Student: The target is a bacterial polymerase nucleotidyl transferase domain-containing protein, with this sequence: MRREQVMTVLGSYFEEIRRRFGVVSLRLFGSVARDEAVSASDIDILVDFGGPAGFSQYMDLLFFLEGLLGGSVDLVTVRGLRDELREDIQREAIRVA

The starting nanobody is: QVQLQESGGGLVQPGGSLRLSCAASGFTFDDYDMYWVRQAPEKGLEWVSTIDDETGIPYYKDSVKGRFTVSRDNAKNTLYLQMNSLKPEDAAQYYCAKLERIYGSYSANSRSRGQGTQVTVSS

A model of the two together, with the target as the first chain:
Amino acid sequence: MRREQVMTVLGSYFEEIRRRFGVVSLRLFGSVARDEAVSASDIDILVDFGGPAGFSQYMDLLFFLEGLLGGSVDLVTVRGLRDELREDIQREAIRVA
Amino acid sequence: QVQLQESGGGLVQPGGSLRLSCAASGFTFDDYDMYWVRQAPEKGLEWVSTIDDETGIPYYKDSVKGRFTVSRDNAKNTLYLQMNSLKPEDAAQYYCAKLERIYGSYSANSRSRGQGTQVTVSS
């Protein structure tokens, strides 16, 4: 999927995602966010739960997003993001909604 | 070339039981957490259960806790899902997959899922 398509789908479902999974924010990053994705590209999503996430909460969201977007999703939490990658990823990330 | 083959589905009455199997090849099975997802006609993909690669600690979606048991046999490269007290809402195509880590978090790699196995619950 292209950046615009992903942003539109996530935006349309953001209120449901917030309510069902306790999500504070979602951001798109990686090749899709740079509008450089090819058909086989993973969709890289940065999520903020506003605190520590339970394993079930994370897994439920991950598979919801894969079903919604019809492709492989790399769901990265803000708290789990490696320190050496943090500034680069957060700089390129595009906020949904 | 990762290969996953699900089996053991079928038609059961409500309250019945089924045991699903997932035969894995093309990767080092012991190195990956494994998971089950399902897809019903009126729903998208729904996570069901995950089992840890080293400890064997299982995790379940709330709606299946106490009814489903996930297990693995690393010597046979096989993942199992024992489903008891089946309900009509459990009817779905069931898939297994390996769970990958990326960026210090998890990533589902749905490209490696097999064809799935159908579970039908009729009253």
């Amino acid at each position: 999927m292209r950046r615009e398509q992903v942003m539109t789908v996530l935006g349309s479902y953001f209120e449901e995602i917030r309510r069902r999974f306790g999500v504070v924010s979602l951001r798109l990053f990686g090749s899709v966010a740079r509008d450089e994705a090819v058909s086989a590209s993973d969709i890289d999503i940065l999520v903020d739960f506003g605190g520590p996430a339970g394993f079930s909460q994370y897994m439920d969201l991950l598979f919801f997003l894969e079903g919604l977007l019809g492709g492989s999703v790399d769901l990265v939490t803000v708290r789990g993001l490696r320190d050496e990658l943090r500034e680069d990823i957060q700089r390129e990330a595009i906020r949904v909604a | 070339q990762v290969q996953l083959q699900e089996s053991g589905g079928g038609l059961v009455q409500p309250g019945g039981s089924l045991r699903l199997s997932c035969a894995a090849s093309g990767f080092t099975f012991d190195d990956y957490d494994m998971y089950w997802v399902r897809q019903a006609p009126e729903k998208g993909l729904e996570w069901v259960s995950t089992i840890d690669d080293e400890t064997g600690i299982p995790y379940y979606k709330d709606s299946v806790k106490g009814r489903f048991t996930v297990s693995r046999d690393n010597a046979k490269n096989t993942l199992y899902l024992q489903m008891n007290s089946l309900k009509p809402e459990d009817a779905a195509q069931y898939y297994c997959a390996k769970l990958e880590r990326i960026y210090g978090s998890y990533s589902a790699n749905s490209r490696s899922r097999g064809q799935g196995t159908q579970v039908t619950v009729s009253s």

Tutor: Every structure and outcome here comes from a computed prediction, with nothing measured in a lab.

Student: Numbering each chain sequentially, what does Tyr103→Phe do in the binder's CDR3?

Tutor: The starting design has no reliable placement on the target, so Tyr103's contacts are unknown. Expected affinity stays about the same. Removing the hydroxyl leaves the placement unresolved, and tyrosine stays.

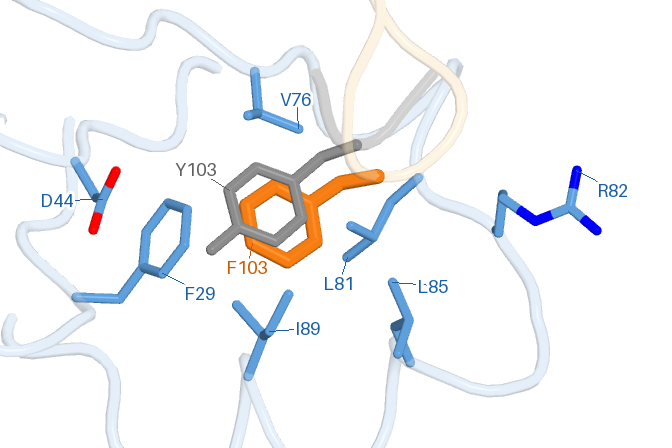
Tyr103→Phe, with the old side chain gray, the new one orange, and target residues including Phe29, Val76 and Leu85 blue. In every panel, a dashed line is a polar contact in that particular model; the discussion ignores those that don't recur across predictions.

Student: What about Ala108→Met in the same loop?

Tutor: Ala108's partners are equally uncertain. The replacement is expected to leave affinity much as it is. The longer hydrophobic side chain brings no clear binding mode and is not kept.

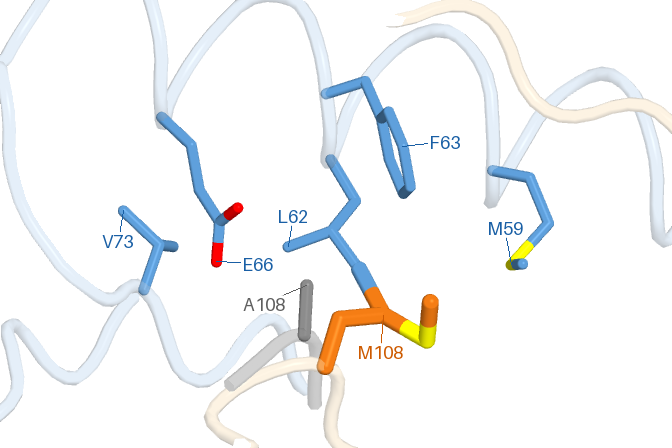
Ala108→Met, shown with target Leu62, Phe63 and Glu66.

Student: And Tyr35→Phe in CDR1?

Tutor: Tyr35 has no assignable contacts either, and predicted affinity is essentially unchanged. The complex remains uncertain, so the starting sequence is still the best design so far.

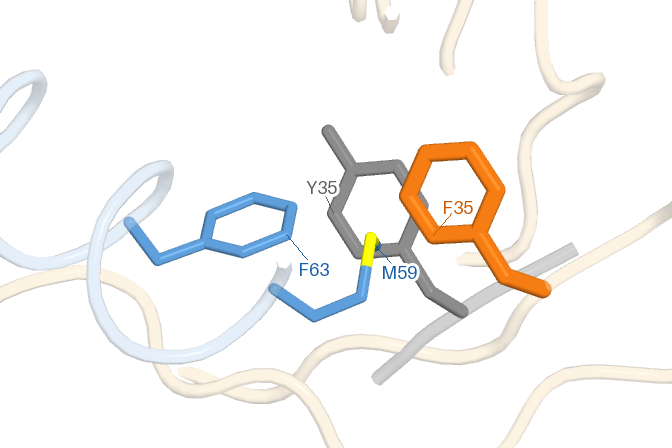
Tyr35→Phe beside target Met59 and Phe63.

Student: What happens with Ile102→Lys in CDR3?

Tutor: What Ile102 touches is unknown. This variant is expected to enhance affinity and becomes the best design so far. The nanobody now takes a defined position, with Lys102 forming salt bridges to target Asp44 and Asp74 and resting against the latter. A positive charge probably anchors the loop at these acidic strand residues, as isoleucine cannot.

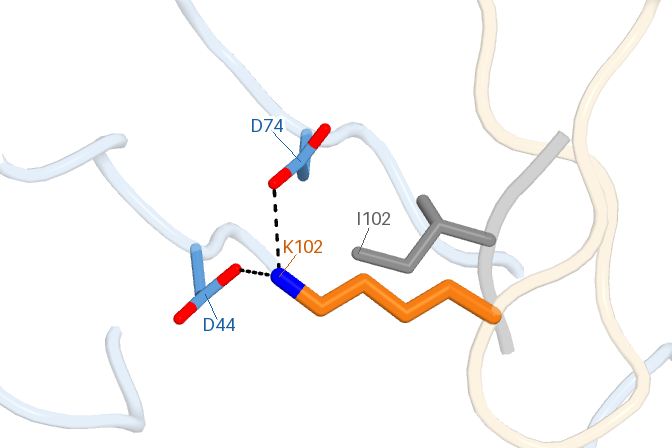
Ile102→Lys with target Asp44 and Asp74.

Student: With Lys102 in place, how does Tyr35→Arg fare?

Tutor: Tyr35 now lies against Met59 in a target helix. Arginine is expected to reduce affinity sharply and is rejected. The nanobody loses its defined placement, perhaps because a charge is poorly tolerated beside that hydrophobic surface.

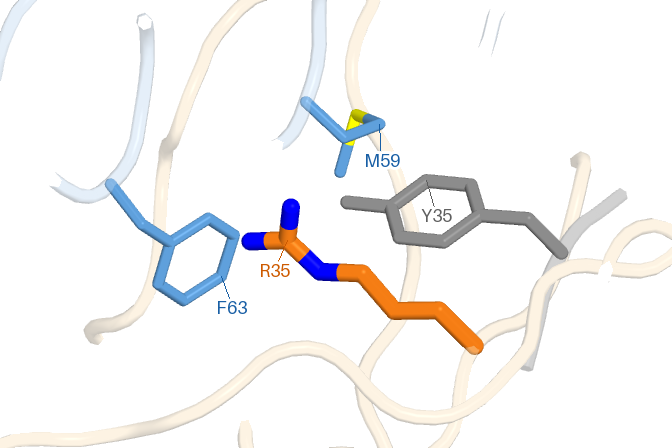
Tyr35→Arg near target Met59 and Phe63.

Student: What about Tyr106→Leu in CDR3?

Tutor: Tyr106 contacts target Phe55, and its backbone hydrogen-bonds to target Tyr58. Little change in affinity is expected, so tyrosine stays. Leucine only grazes target Tyr58 and Leu75, which suggests the ring is dispensable in this version of the loop.

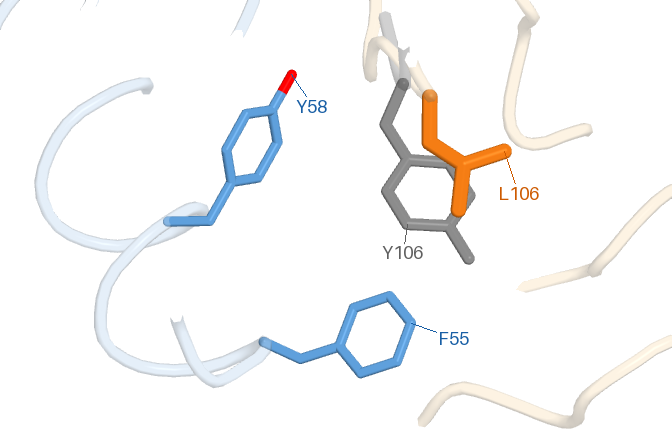
Tyr106→Leu with target Phe55 and Tyr58.

Student: And Tyr35→Trp?

Tutor: This enlarges the ring that meets target Met59. It is expected to reduce affinity and is dropped. No dependable arrangement emerges, so I can only suggest that tryptophan is too bulky here.

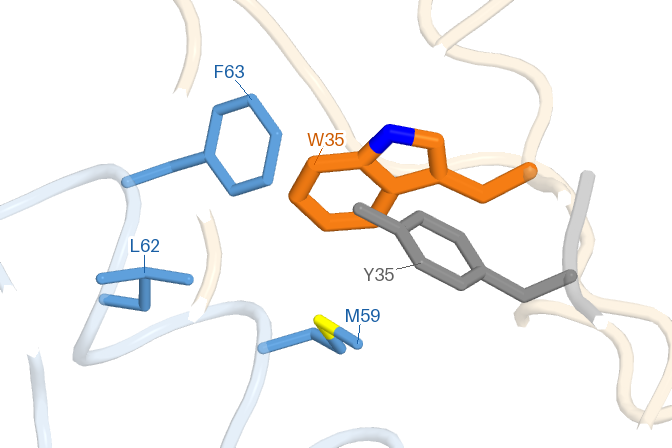
Tyr35→Trp alongside target Met59, Leu62 and Phe63.

Student: What does Tyr103→His do?

Tutor: Tyr103 nestles among target Phe29, Val76, Leu85 and Ile89, with a backbone-to-backbone hydrogen bond to target Arg82. The replacement is expected to reduce affinity, so it is not kept. Yet histidine retains those contacts and adds a hydrogen bond to target Asp74, while binder Tyr106 gains packing against target Tyr58. A smaller, more polar ring may simply suit this hydrophobic pocket less well.

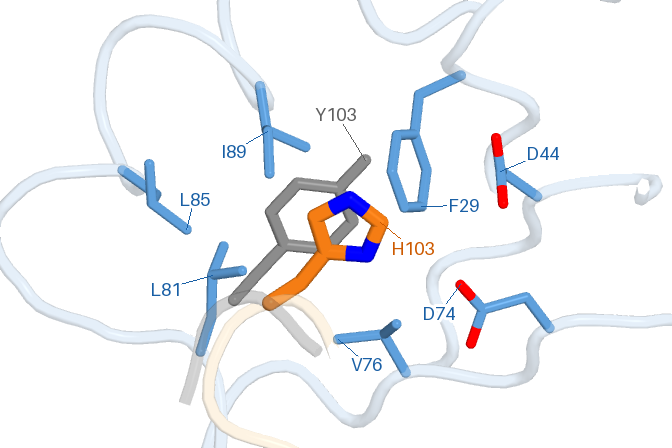
Tyr103→His among target Phe29, Asp74, Val76, Leu85 and Ile89.

Student: How about Ser105→Thr, also in CDR3?

Tutor: Ser105 sits against target Val76 and Gly80, hydrogen-bonds to target Thr77, and pairs its backbone with that of Gly80. Predicted affinity holds about level, and the variant is set aside. Threonine keeps the packing but loses those hydrogen bonds, while binder Lys61 gains a salt bridge to target Asp60. The changes may offset each other.

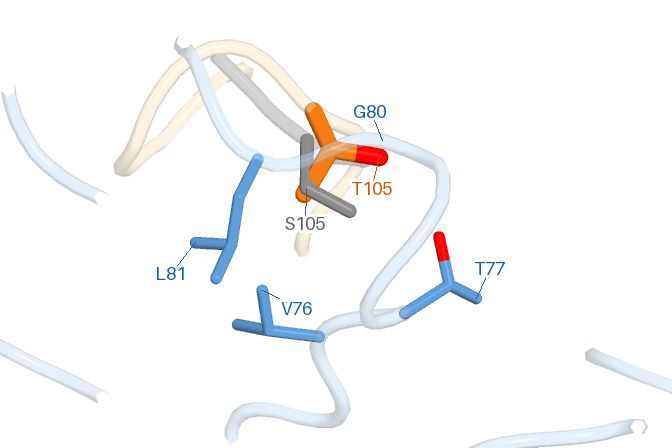
Ser105→Thr with target Val76, Thr77 and Gly80.

Student: And Ser105→Gly?

Tutor: This removes the side chain that bonds to target Thr77. It is expected to enhance affinity, so Gly105 joins Lys102 in the best design so far. Glycine only brushes target Tyr58, Leu75 and Val76, but binder Tyr106 gains packing against Tyr58 and a backbone pairing with Leu75. Binder Lys61 also bridges to target Asp60, although binder Tyr35 and Leu99 lose touch with target Met59 and Phe55, respectively. Glycine probably lets the loop settle so that its neighbor fits better.

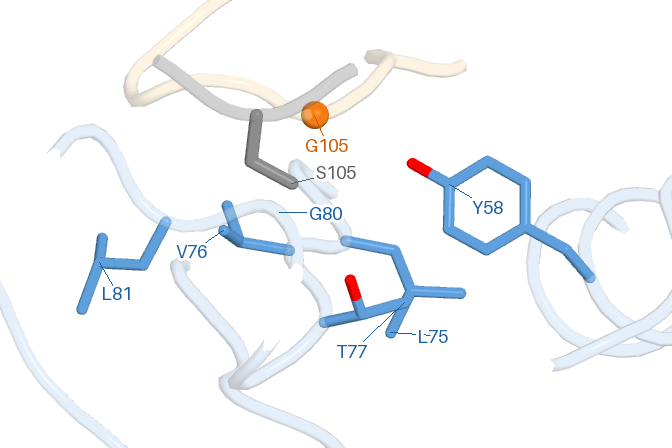
Ser105→Gly with target Tyr58, Leu75, Val76 and Thr77.

Student: What comes of the CDR3 charge reversal Arg111→Glu?

Tutor: Arg111 hydrogen-bonds to the backbone of target Ser39. The reversal is expected to enhance affinity and is carried forward. Glu111 has no consistent target partner, and binder Lys102 loses its salt bridge to target Asp44, so the contacts do not explain the gain.

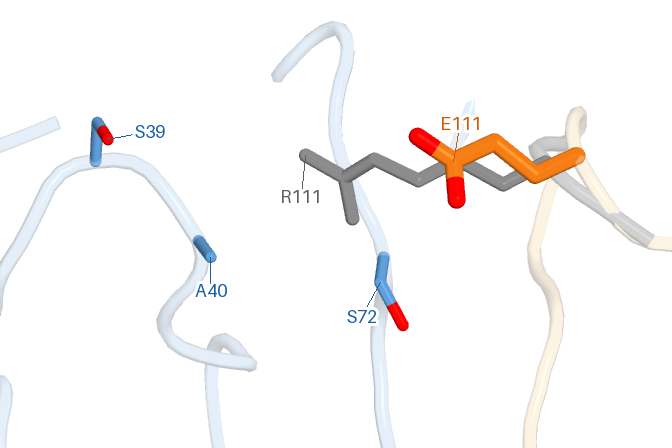
Arg111→Glu near target Ser39, Ala40 and Ser72.

Student: Next door, what does Ser110→Leu do?

Tutor: Ser110 uses its backbone to hydrogen-bond with Glu66 in a target helix. Leucine is expected to reduce affinity greatly and is discarded. It reaches target Phe63, but binder Leu45 and Ala108 lose contact with Glu66, and binder Tyr103 with target Asp44. Its bulk probably pushes the surrounding interface out of position.

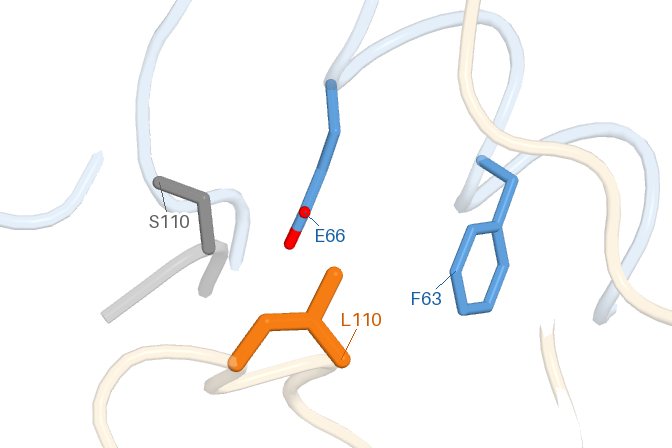
Ser110→Leu beside target Phe63 and Glu66.

Student: How does Gly105→Ile fare?

Tutor: Gly105 makes only light contact with target Tyr58, Leu75 and Val76. Isoleucine is expected to reduce affinity severely, so glycine stays. The complex no longer has a reliable arrangement, plausibly because a large branched side chain cannot fit so near the target strand.

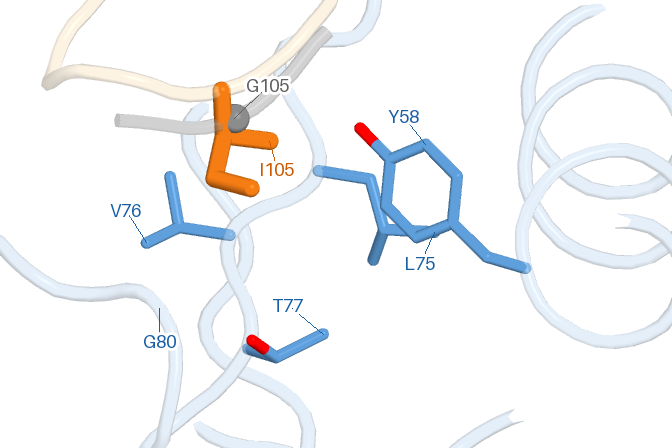
Gly105→Ile with target Tyr58, Leu75 and Val76.

Student: What about Thr50→Ile in CDR2?

Tutor: Thr50 rests on target Phe55. This variant is expected to reduce affinity and is not adopted. Isoleucine touches both Phe55 and target Met59, and binder Trp47 gains a hydrogen bond to target Asp60. However, binder Tyr106 loses Phe55 and binder Leu45 loses target Glu66, so the local gains may come at the cost of the wider fit.

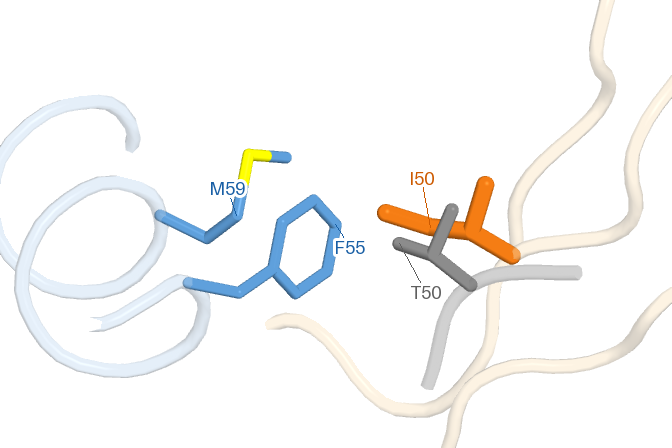
Thr50→Ile next to target Phe55 and Met59.

Student: And Gly105→Ser, now that the binder carries Glu111?

Tutor: Glycine again starts out just skimming target Tyr58, Leu75 and Val76. Restoring serine is expected to reduce affinity strongly, and glycine is retained. Serine packs against Val76 and binder Tyr103 gains target Ile89, but binder Tyr106 loses its backbone pairing with Leu75. Binder Leu45 and Leu99 also part from target Glu66 and Met59, respectively. Even a small side chain seems to obstruct that backbone pairing.

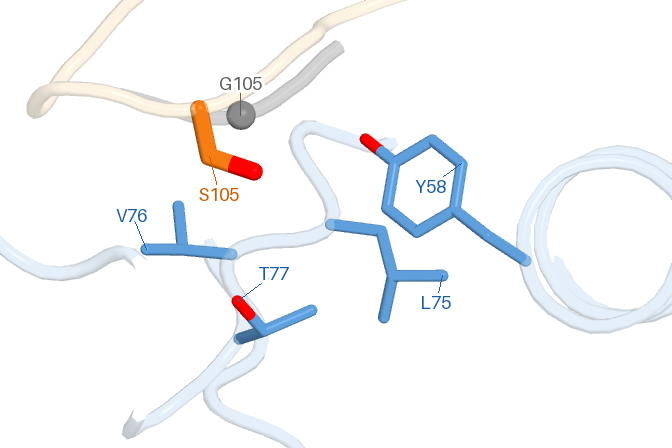
Gly105→Ser with target Tyr58, Leu75, Val76 and Thr77.

Student: What does Tyr106→Asn do?

Tutor: Tyr106 now lies against target Phe55, Tyr58 and Met59, with backbone hydrogen bonds to Tyr58 and target Leu75. Asparagine is expected to reduce affinity by a wide margin and is rejected. It keeps only the bond to Tyr58. Binder Tyr35 regains Met59, but binder Leu45 and Ala108 lose target Glu66, and Ala108 loses its backbone pairing with target Val73. Since leucine is tolerated, albeit alongside Ser105, hydrophobic bulk may be what this position needs.

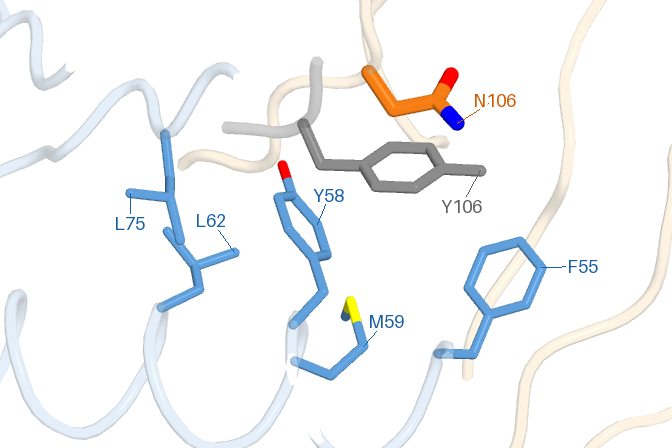
Tyr106→Asn among target Phe55, Tyr58, Met59 and Leu75.

Student: And Ser110→Gly?

Tutor: Ser110's contact is its backbone hydrogen bond to target Glu66. Glycine is expected to enhance affinity and is kept. The same bond persists, so the contacts alone offer no explanation. Given the result with leucine, less bulk or more backbone freedom may help the loop sit comfortably.

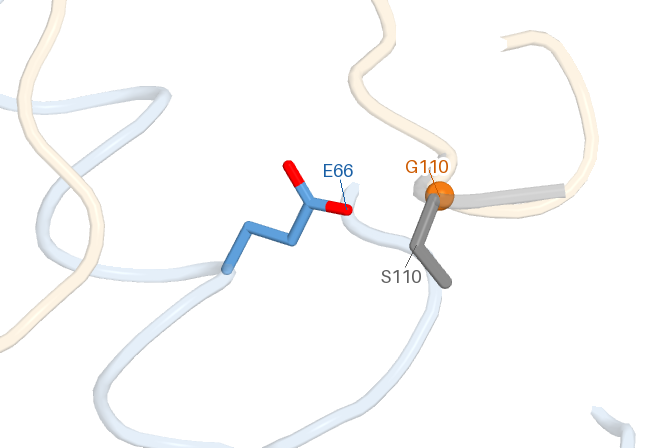
Ser110→Gly beside target Glu66.

Student: Which design ranks highest overall?

Tutor: The one with Ile102→Lys + Ser105→Gly + Ser110→Gly + Arg111→Glu. Together these are expected to enhance affinity greatly over the start, though the modelled interface is only moderately certain. Its sequence is: QVQLQESGGGLVQPGGSLRLSCAASGFTFDDYDMYWVRQAPEKGLEWVSTIDDETGIPYYKDSVKGRFTVSRDNAKNTLYLQMNSLKPEDAAQYYCAKLERKYGGYSANGESRGQGTQVTVSS

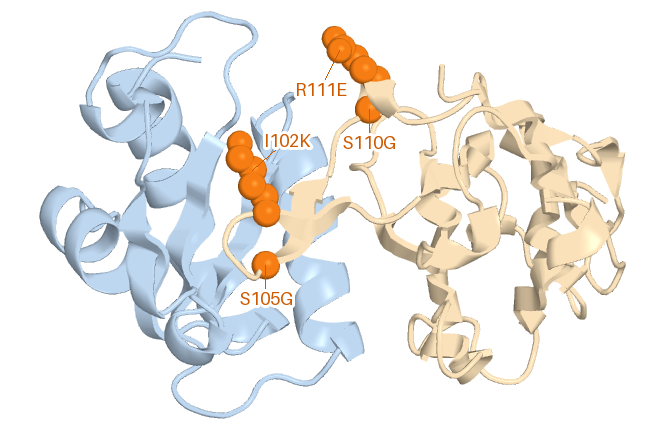
The final complex, with the target pale blue, the binder pale orange, and side chains that differ from the start as orange spheres.

Student: So what does this target want from a binder?

Tutor: The predictions favor an interface led by CDR3. They favor a positive charge at binder position 102, where lysine ends up bridging to target Asp42 and Asp74. Position 103 suits a large aromatic ring against target Phe29, Val76 and Leu85, and position 106 a bulky hydrophobic group against target Phe55, Tyr58 and Met59. Glycine is preferred at 105 and 110, flanking binder Tyr106 and Ala108, whose backbones pair with target Leu75 and Val73. Glutamate outranks arginine at 111 for unclear reasons.

Outside that loop, binder Tyr35, Val37, Leu45, Trp47, Thr50 and Tyr59 cover the target's helical face around Phe55, Met59 and Phe63. The predictions argue against arginine or tryptophan at binder position 35, smaller polar residues at 103 and 106, and added bulk at 50, 105 or 110, even when it brings a new contact.